Study questions: nanobody variants against a HigA family antitoxin

The target is the HigA family addiction module antitoxin from Lactobacillaceae.

Target sequence: MLKNNIPTPKLSEILYEEFMVPLNVSIKMIARATNESTSIIQDILNDKKKITVNISTGLGKLFGVSPKYFFNIQNEIELRNTKYMSTTKTSIPKNKGMLVLIN
Starting nanobody: QVQLVESGGGLVQAGGTLKLSCAASGSISSFNIVAWYRQAPGKQRELVASITIGGNTIYADSVKGRFTISKDNAENTLYLRMNSLKPEDTAVYYCKAVRVLRYSPLSYWGQGTQVTVSS

A model of the two together, with the target as the first chain:
């Protein structure tokens, strides 16, 4: 098993597991901070919608990071997934442990 | 290694006031979020209040209007002023500091300070 065939975490996993759960932040709090409906926030958490720069700005204010922090993470994950998929011929198994390894 | 040390807890009668302090061994201004949590016996630890590096605050609904979070970057200290205390506020209060690295926050916890509110 190659170490780098572990899937890159999804933005939704980072947002939920690394920010929302440890800080006890609800979907309602995010909806208010981003001026979006709770339905849109739920779609983001279910990987049905990508975040916009405006949503990233609200998340940055809420979590004390730069306005582009989450948007840049989203783009870097997508870029890595594109490069990884184009350079391999095997399916990438889903794995939630990657961030834990780098912590 | 960051160390957080809470103080200011104790026994107080209902309706009373306490001010909790959390002294950080490093620069508190470097943390993206600093926060107070509490845990009552037999209950899960819950967020009480948080303040971000940019000054945004969050309060649990149960403490809004009664508690105030603040920080003093020069003193490297996080505060929680608790007014109109109720027996339901009885818990161990924990200080938390969060530094966000590229993809992941790192959290540091204090040891806790007991607050007991008698009826």
């Amino acid at each position: 098993m190659l170490k780098n065939n572990i899937p890159t975490p999804k933005l939704s996993e980072i947002l939920y597991e690394e920010f929302m759960v440890p800080l006890n932040v609800s979907i309602k709090m995010i909806a208010r901070a981003t001026n979006e409906s709770t339905s849109i926030i739920q779609d983001i958490l279910n990987d049905k919608k990508k975040i916009t720069v405006n949503i990233s700005t609200g998340l940055g204010k809420l979590f004390g990071v730069s306005p582009k922090y989450f948007f840049n993470i989203q783009n870097e994950i997508e870029l890595r997934n594109t490069k990884y998929m184009s350079t391999t011929k095997t399916s990438i198994p889903k794995n939630k442990g990657m961030l834990v390894l780098i912590n | 290694q960051v160390q957080l040390v809470e103080s200011g807890g104790g026994l107080v009668q209902a309706g009373g006031t306490l001010k909790l302090s959390c002294a950080a061994s490093g620069s508190i201004s470097s943390f993206n979020i600093v926060a107070w949590y509490r845990q009552a016996p037999g209950k899960q630890r819950e967020l009480v209040a948080s303040i971000t590096i940019g000054g945004n605050t969050i309060y649990a609904d149960s403490v809004k209007g009664r508690f105030t979070i603040s920080k003093d970057n020069a003193e490297n200290t996080l505060y929680l002023r608790m007014n109109s205390l109720k027996p339901e506020d009885t818990a161990v209060y924990y200080c938390k500091a969060v530094r966000v690295l590229r993809y992941s926050p790192l959290s540091y916890w204090g040891q806790g300070t007991q607050v007991t509110v008698s009826s």

Interfaces and binding outcomes alike are computed from modelled structures; none has been measured.

1. In the starting nanobody, the first parent sequence, Ile58 (CDR2) lies against target Met29, and Val100 (CDR3) packs among target Phe19, Val65 and Tyr69. The variant has two swaps, Ile58 to Gln and Val100 to Leu. Claim: it and the parent sequence bind the target about equally. True or false? Prediction: False; the variant is expected to bind much worse, so the parent sequence stays. The model finds no trustworthy placement, so new contacts cannot be read. Polar Gln probably suits Met29 less well than Ile, but the two swaps cannot be separated.

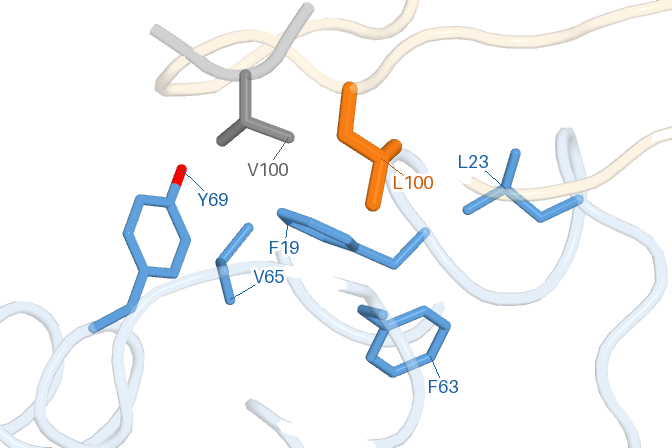
Val100 to Leu near target Phe19, Leu23, Phe63, Val65 and Tyr69, with the old side chain gray, the new one orange and target residues blue. Here and below, any dashes link polar atoms that lie close in one sampled model; the text goes by what most predictions agree on, which may be fewer bonds.

2. Gly54 (CDR2) has no steady target contact. Tyr103 (CDR3) packs against target Ile73 and Arg80 and hydrogen-bonds to Glu76 and Arg80. The swaps are Gly54 to Asp and Tyr103 to Arg. Do they make the association less stable? Prediction: No, stability is expected to be about the same, and the parent sequence stays. Asp54 still finds no steady partner. Arg103 now sits near target Arg80, and repulsion between these like charges may work against any gain.

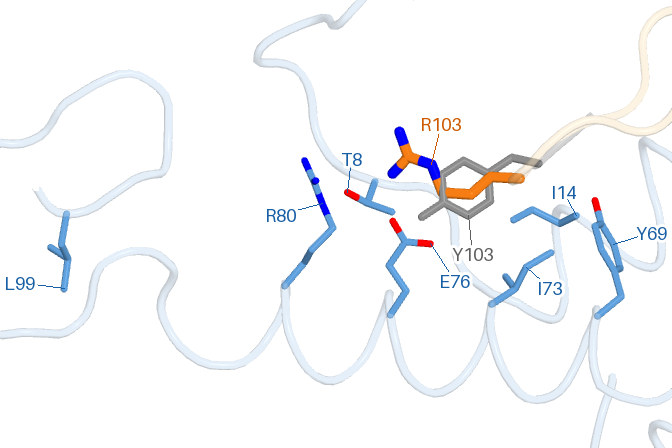
Tyr103 to Arg near target Ile14, Tyr69, Ile73, Glu76 and Arg80.

3. Thr52 (CDR2) packs against target Gly64. In CDR3, Leu101 forms a backbone hydrogen bond to Tyr69, and Pro105 rests on Glu18 and Phe19. The swaps are Thr52 to Tyr, Leu101 to Trp and Pro105 to Tyr. Is this variant worth synthesizing if the goal is tighter binding? Prediction: No, it probably binds much worse; the parent sequence stays. No reliable pose emerges. Three bulky rings added together may crowd the interface, though no single swap can be blamed.

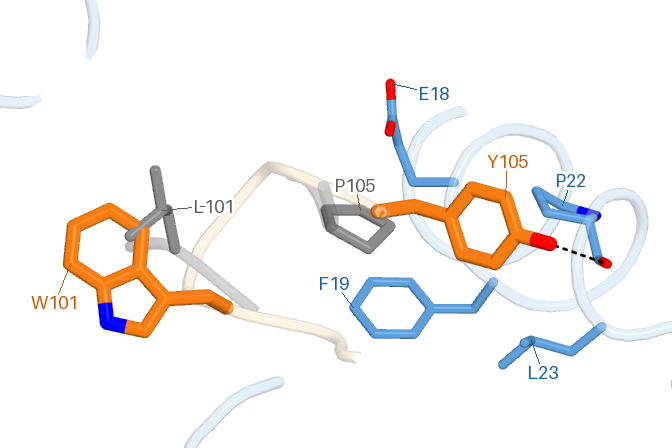
Pro105 to Tyr and Leu101 to Trp near target Glu18, Phe19, Pro22 and Leu23.

4. Three CDR3 swaps come together: Val100 to Ile, Tyr103 to Asn and Ser104 to Thr. Val100 and Tyr103 make the contacts described above, while Ser104 only grazes target Glu18 and Tyr69. Is this variant a stronger binder than the parent sequence? Prediction: No, it is expected to be much weaker, and the parent sequence stays. The modelled placement is too uncertain to interpret. One possible reason is that Asn103 has neither the ring of Tyr nor the positive charge of Arg.

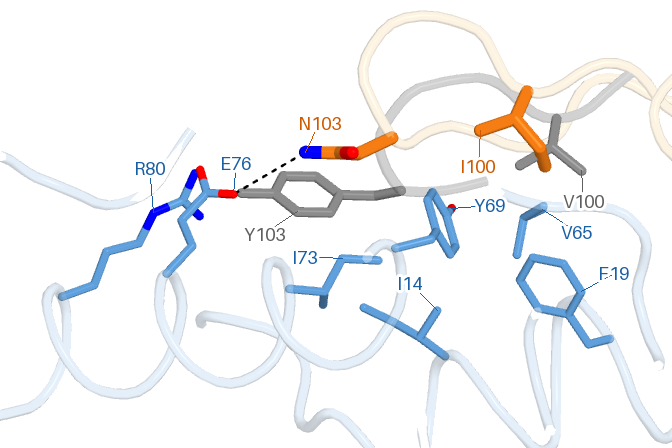
Tyr103 to Asn and Val100 to Ile near target Phe19, Val65, Tyr69, Ile73 and Glu76.

5. The side chain of Asn32 (CDR1) hydrogen-bonds to the backbone of target Gly64. The swaps are Asn32 to Gly and, again at the Tyr that meets Glu76, Tyr103 to Val. Claim: this variant and the parent sequence bind about equally. True or false? Prediction: False; the variant is expected to bind much worse, and the parent sequence stays. Its pose is unresolved. Both swaps remove side chains able to hydrogen-bond, a likely but unproven cause.

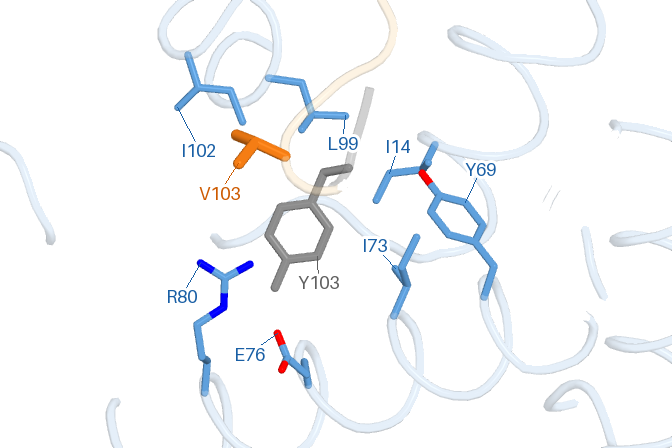
Tyr103 to Val near target Ile14, Tyr69, Ile73, Glu76 and Arg80, with the variant laid onto the earlier design's pose.

6. Thr52 packs on target Gly64, Arg102 (CDR3) makes a backbone hydrogen bond to Tyr69, and Tyr103 contacts Ile73, Glu76 and Arg80. The swaps are Thr52 to Ala, Arg102 to Gln and Tyr103 to Arg. Is the association less stable? Prediction: No, stability is expected to be about the same; the parent sequence stays. Ala52 and Gln102 make only light contacts, the latter with Tyr69. Arg103 forms a salt bridge with Glu76 and a backbone hydrogen bond to Tyr69, though it remains near Arg80. The pairing of opposite charges may offset what is lost.

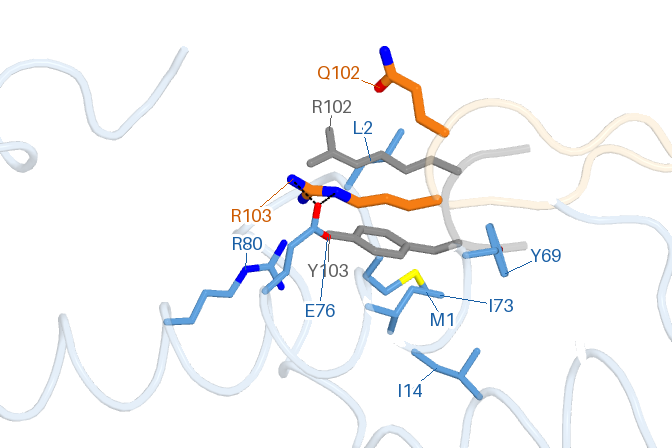
Tyr103 to Arg and Arg102 to Gln near target Ile14, Tyr69, Ile73, Glu76 and Arg80.

7. Ile33 (CDR1) packs on target Leu23 and Phe63. It is swapped to Lys, together with Arg102 to Lys and Pro105 to Gln; those two had met Tyr69 and the Glu18–Phe19 surface respectively. Is this variant worth synthesizing for tighter binding? Prediction: No, it probably binds much worse, and the parent sequence stays. The model gives no dependable contacts. A charged Lys33 is probably a poor match for Leu23 and Phe63, but the other swaps may matter too.

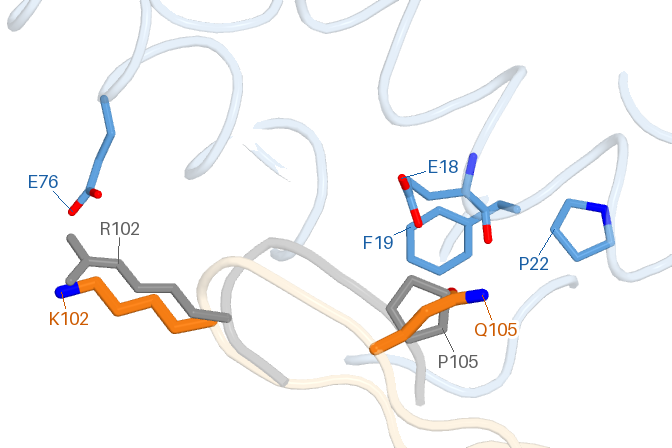
Arg102 to Lys and Pro105 to Gln near target Glu18, Phe19, Pro22 and Glu76, with the variant laid onto the earlier design's pose.

8. Two CDR3 positions change: Arg102 to Ser, where the backbone hydrogen-bonds to target Tyr69, and Pro105 to Tyr, where Pro packs on Glu18 and Phe19. Is this variant a stronger binder than the parent sequence? Prediction: No, it is expected to be much weaker; the parent sequence stays. Again no pose can be trusted. The old contacts do not explain the size of the drop or show which swap causes it.

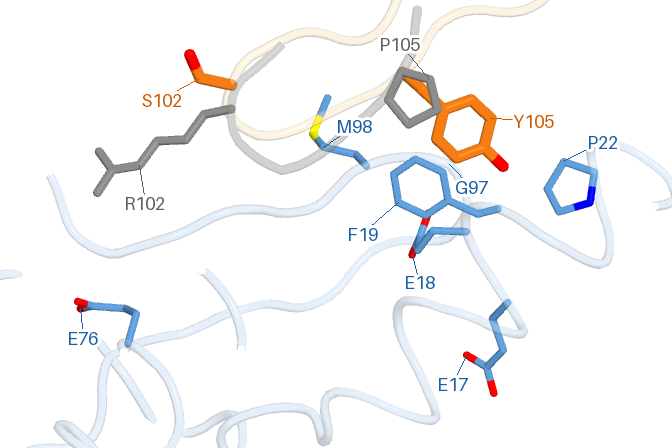
Pro105 to Tyr and Arg102 to Ser near target Glu17, Glu18, Phe19, Pro22 and Glu76.

9. Asn32, whose side chain hydrogen-bonds to the Gly64 backbone, becomes Met. Leu106 (CDR3), which has no steady target contact, also becomes Met. Claim: this variant and the parent sequence bind about equally. True or false? Prediction: False; the variant is expected to bind much worse, and the parent sequence stays. New contacts cannot be assigned. Met32 cannot replace Asn's hydrogen bond, a plausible reason, although Met106 is not ruled out.

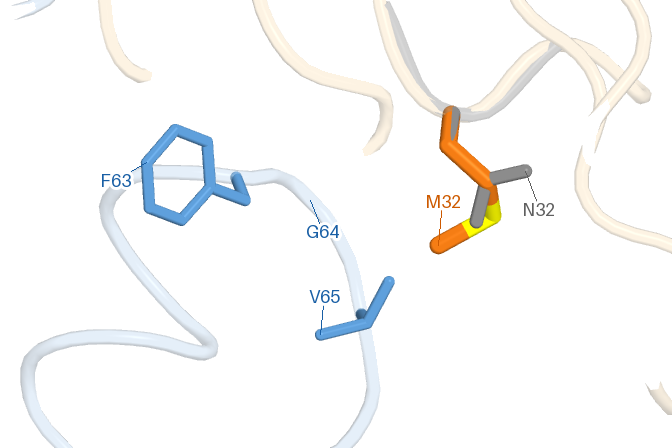
Asn32 to Met near target Phe63, Gly64 and Val65, with the variant laid onto the earlier design's pose.

10. Gly54, without a steady contact, becomes Phe, and Tyr103, which meets target Ile73, Glu76 and Arg80, becomes Arg. Do these swaps make the association less stable? Prediction: No, it is expected to become more stable, and this variant becomes the parent sequence. Phe54 packs on Gly64 and Val65, and Arg103 forms a salt bridge with Glu76. Elsewhere, binder Asp61 pairs with target Arg32 and Val98 reaches Leu23, while Ile33, Tyr37 and Leu47 each lose a contact. Question 2 joined the same Arg103 to Asp54 without a gain, so apolar Phe54 seems the better partner for this surface.

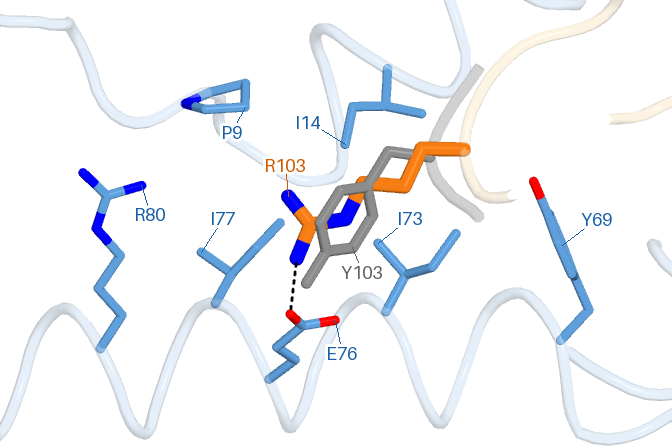
Tyr103 to Arg near target Pro9, Ile14, Tyr69, Ile73 and Glu76.

11. Three CDR3 swaps follow: Val98 to Ala, Arg99 to Lys and Pro105 to Ile. Val98 packs on target Leu23, Arg99 has no steady contact, and Pro105 rests on Glu18 and Phe19. Is this variant worth synthesizing for tighter binding? Prediction: Yes, likely; it is expected to bind better and becomes the parent sequence. Ala98 only skims Leu23, and Lys99 stays without a partner. Ile105 packs on Phe19 and Leu23. Arg45 and Leu101 gain backbone hydrogen bonds to Asn24 and Tyr69, and Leu47 reaches Met29. Ile105's apolar packing may help, but its share is not isolated.

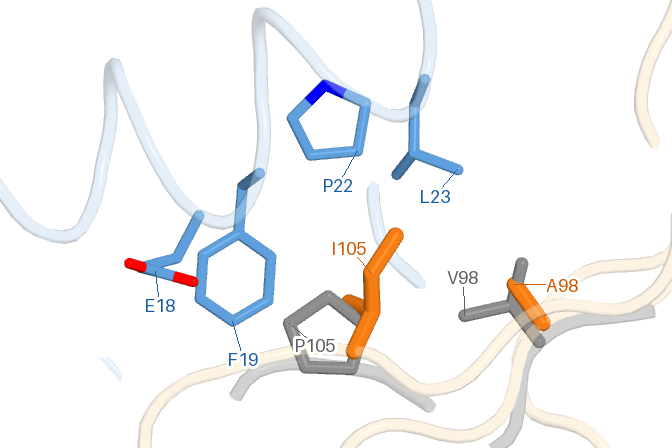
Pro105 to Ile and Val98 to Ala near target Glu18, Phe19, Pro22 and Leu23.

12. Asn32 both hydrogen-bonds to the backbone of target Gly64 and packs on it; Ile105 packs on Phe19 and Leu23. The swaps are Asn32 to Thr and Ile105 to Tyr. Is this variant a stronger binder than the parent sequence? Prediction: No, it is expected to be weaker, and the parent sequence stays. The modelled pose changes: Thr32 meets Ile6, while Tyr105 contacts Glu13, Glu17 and Glu18, with a hydrogen bond to Glu18. Losing Ile105's apolar contacts is a likely part of the cost.

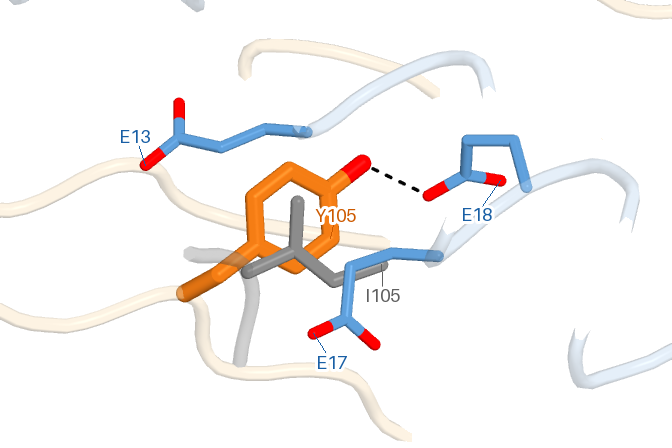
Ile105 to Tyr near target Glu13, Glu17 and Glu18, with the old binder laid onto the new pose.

13. In CDR2, Ile53 packs on target Gly64, and Phe54 on Gly64 and Val65. The swaps are Ile53 to Val and Phe54 to Tyr. Claim: this variant and the parent sequence bind about equally. True or false? Prediction: True, about equally, so the parent sequence stays. Val53 and Tyr54 keep the old contacts, while Ile58 gains Met29 and Arg103 gains Ile73. The swaps probably matter little because Val remains apolar and Tyr remains aromatic.

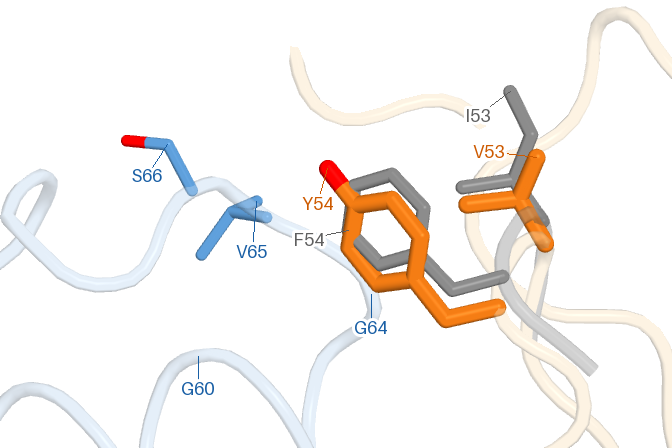
Phe54 to Tyr and Ile53 to Val near target Gly60, Gly64, Val65 and Ser66.

14. Asn56 (CDR2) packs on target Lys61 and its side chain hydrogen-bonds to that residue's backbone. It becomes Leu, alongside Ile53 to Val at Gly64 and Leu101 to Gly at Tyr69. Is the association less stable? Prediction: Yes, it is expected to become less stable; the parent sequence stays. Val53 and Gly101 keep their listed contacts. Leu56 still packs on Lys61 but cannot make Asn's hydrogen bond, which may contribute, though Gly101 could also matter.

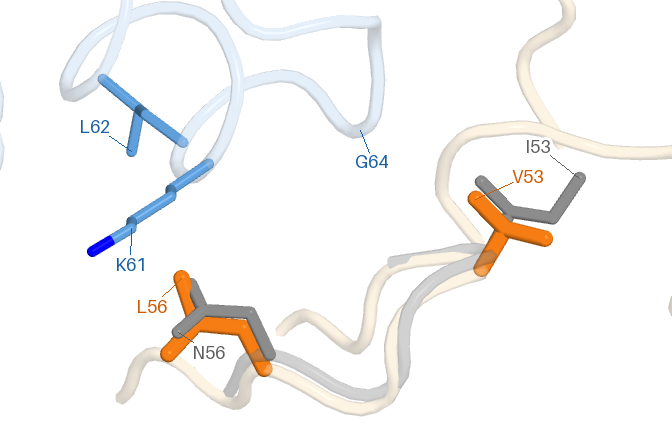
Asn56 to Leu and Ile53 to Val near target Lys61, Leu62 and Gly64.

15. The side chain of Lys96 (CDR3) hydrogen-bonds to the backbone of target Pro22, Leu101 bonds through its backbone to Tyr69, and Arg103 packs on Ile14 and pairs with Glu76. The swaps are Lys96 to His, Leu101 to Phe and Arg103 to Lys. Is this variant worth synthesizing for tighter binding? Prediction: Probably not; binding looks unchanged, and the parent sequence stays. His96 just reaches Leu23, and Phe101 has no steady contact. Tyr37 and Asn56 each lose a contact as well. Lys103 keeps its partners and adds Ile73; its retained positive charge may help compensate.

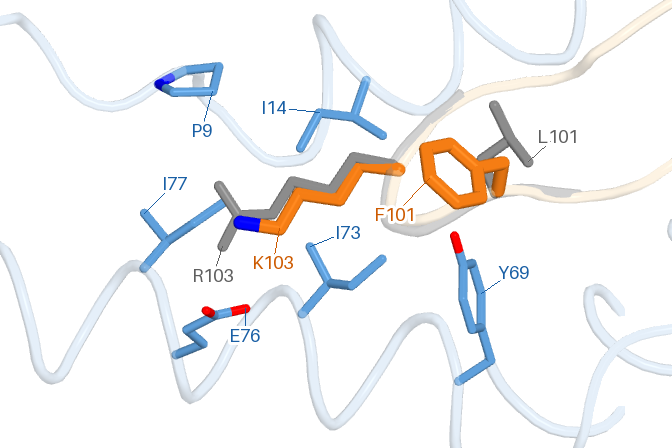
Arg103 to Lys and Leu101 to Phe near target Pro9, Ile14, Tyr69, Ile73 and Glu76.

16. Asn32 and Asn56 hydrogen-bond to the backbones of target Gly64 and Lys61, and Ile105 packs on Phe19 and Leu23. The swaps are Asn32 to Phe, Asn56 to Tyr and Ile105 to Leu. Is this variant a stronger binder than the parent sequence? Prediction: No, it is expected to be much weaker, and the parent sequence stays. Phe32 packs on Gly64 and Val65, Tyr56 on Ala33, Lys61 and Leu62, and Leu105 keeps its neighbors. Ile58 and Arg103 gain contacts, but Leu101 loses its backbone bond to Tyr69. The extra packing probably does not repay the lost hydrogen bonds.

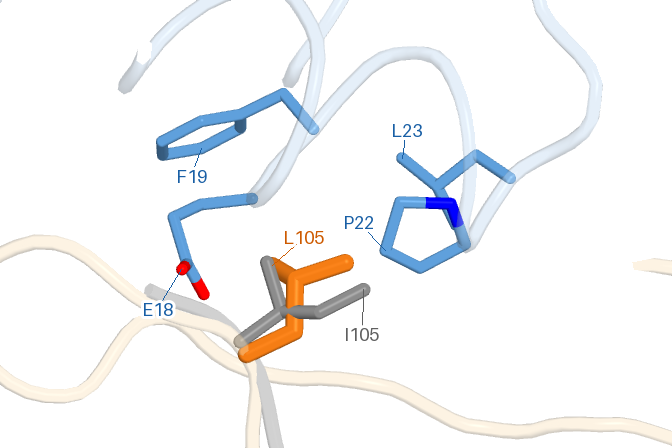
Ile105 to Leu near target Glu18, Phe19, Pro22 and Leu23.

17. Phe54 packs on target Gly64 and Val65, Ser104 on Glu18, and Ile105 on Phe19 and Leu23. The swaps are Phe54 to Tyr, Ser104 to Pro and Ile105 to Asn. Claim: this variant and the parent sequence bind about equally. True or false? Prediction: False; the variant is expected to bind much worse, and the parent sequence stays. Tyr54 keeps its contacts, Pro104 has none that is steady, and Asn105 hydrogen-bonds to the Glu18 backbone. Leu47 loses Met29, and residues 101 and 102 lose their backbone bonds to Tyr69. Polar Asn105 probably replaces Ile's packing poorly, but Pro104 may share the blame.

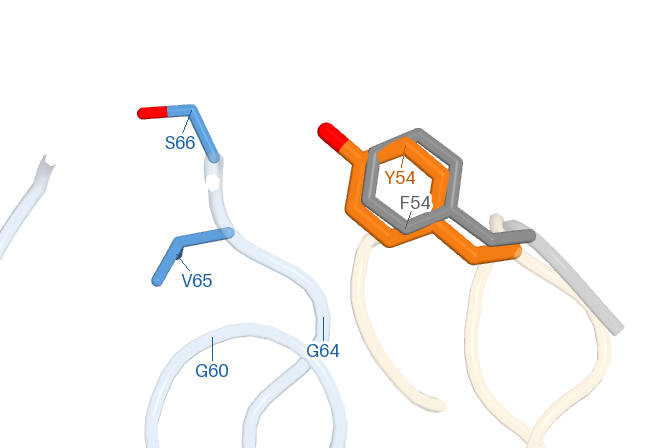
Phe54 to Tyr near target Gly60, Gly64, Val65 and Ser66.

The overall best is the variant from question 11, predicted to bind far better than the starting nanobody. It carries Gly54 to Phe, Val98 to Ala, Arg99 to Lys, Tyr103 to Arg and Pro105 to Ile.

Best design: QVQLVESGGGLVQAGGTLKLSCAASGSISSFNIVAWYRQAPGKQRELVASITIFGNTIYADSVKGRFTISKDNAENTLYLRMNSLKPEDTAVYYCKAAKVLRRSILSYWGQGTQVTVSS

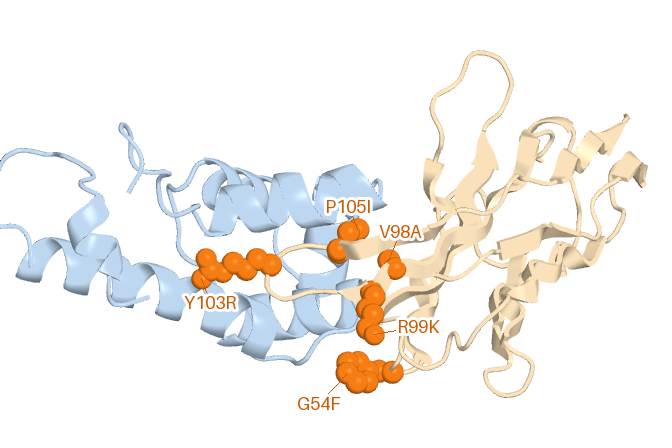
The whole final complex, with the target pale blue, the binder pale orange and side chains that differ from the start shown as orange spheres.

What does this target want from a binder? The predictions favor an aromatic side chain at position 54, Phe or Tyr, against target Gly64 and Val65. They favor a positive charge at 103, Arg or Lys, facing Glu76; Asn and Val appear only in much weaker variants. At 105, Ile is the best choice seen, packing on Phe19 and Leu23, while variants with Tyr, Gln, Asn or even Leu all fare worse, always alongside other swaps.

Asn32 looks worth keeping for its hydrogen bond to the Gly64 backbone: Gly, Met, Thr and Phe all occur in weaker variants. Asn56 deserves similar but more cautious care. Val100, packed among Phe19, Val65 and Tyr69, is best left alone, since variants with Leu or Ile there fall sharply. Ile33 and Ile58 suit apolar surroundings, and polar replacements there are a risk. Positions 53 and 96 seem more forgiving, as Val53 and His96 each occur in a variant predicted to match its parent sequence. Most swaps were tested in company, so these are leanings rather than rules.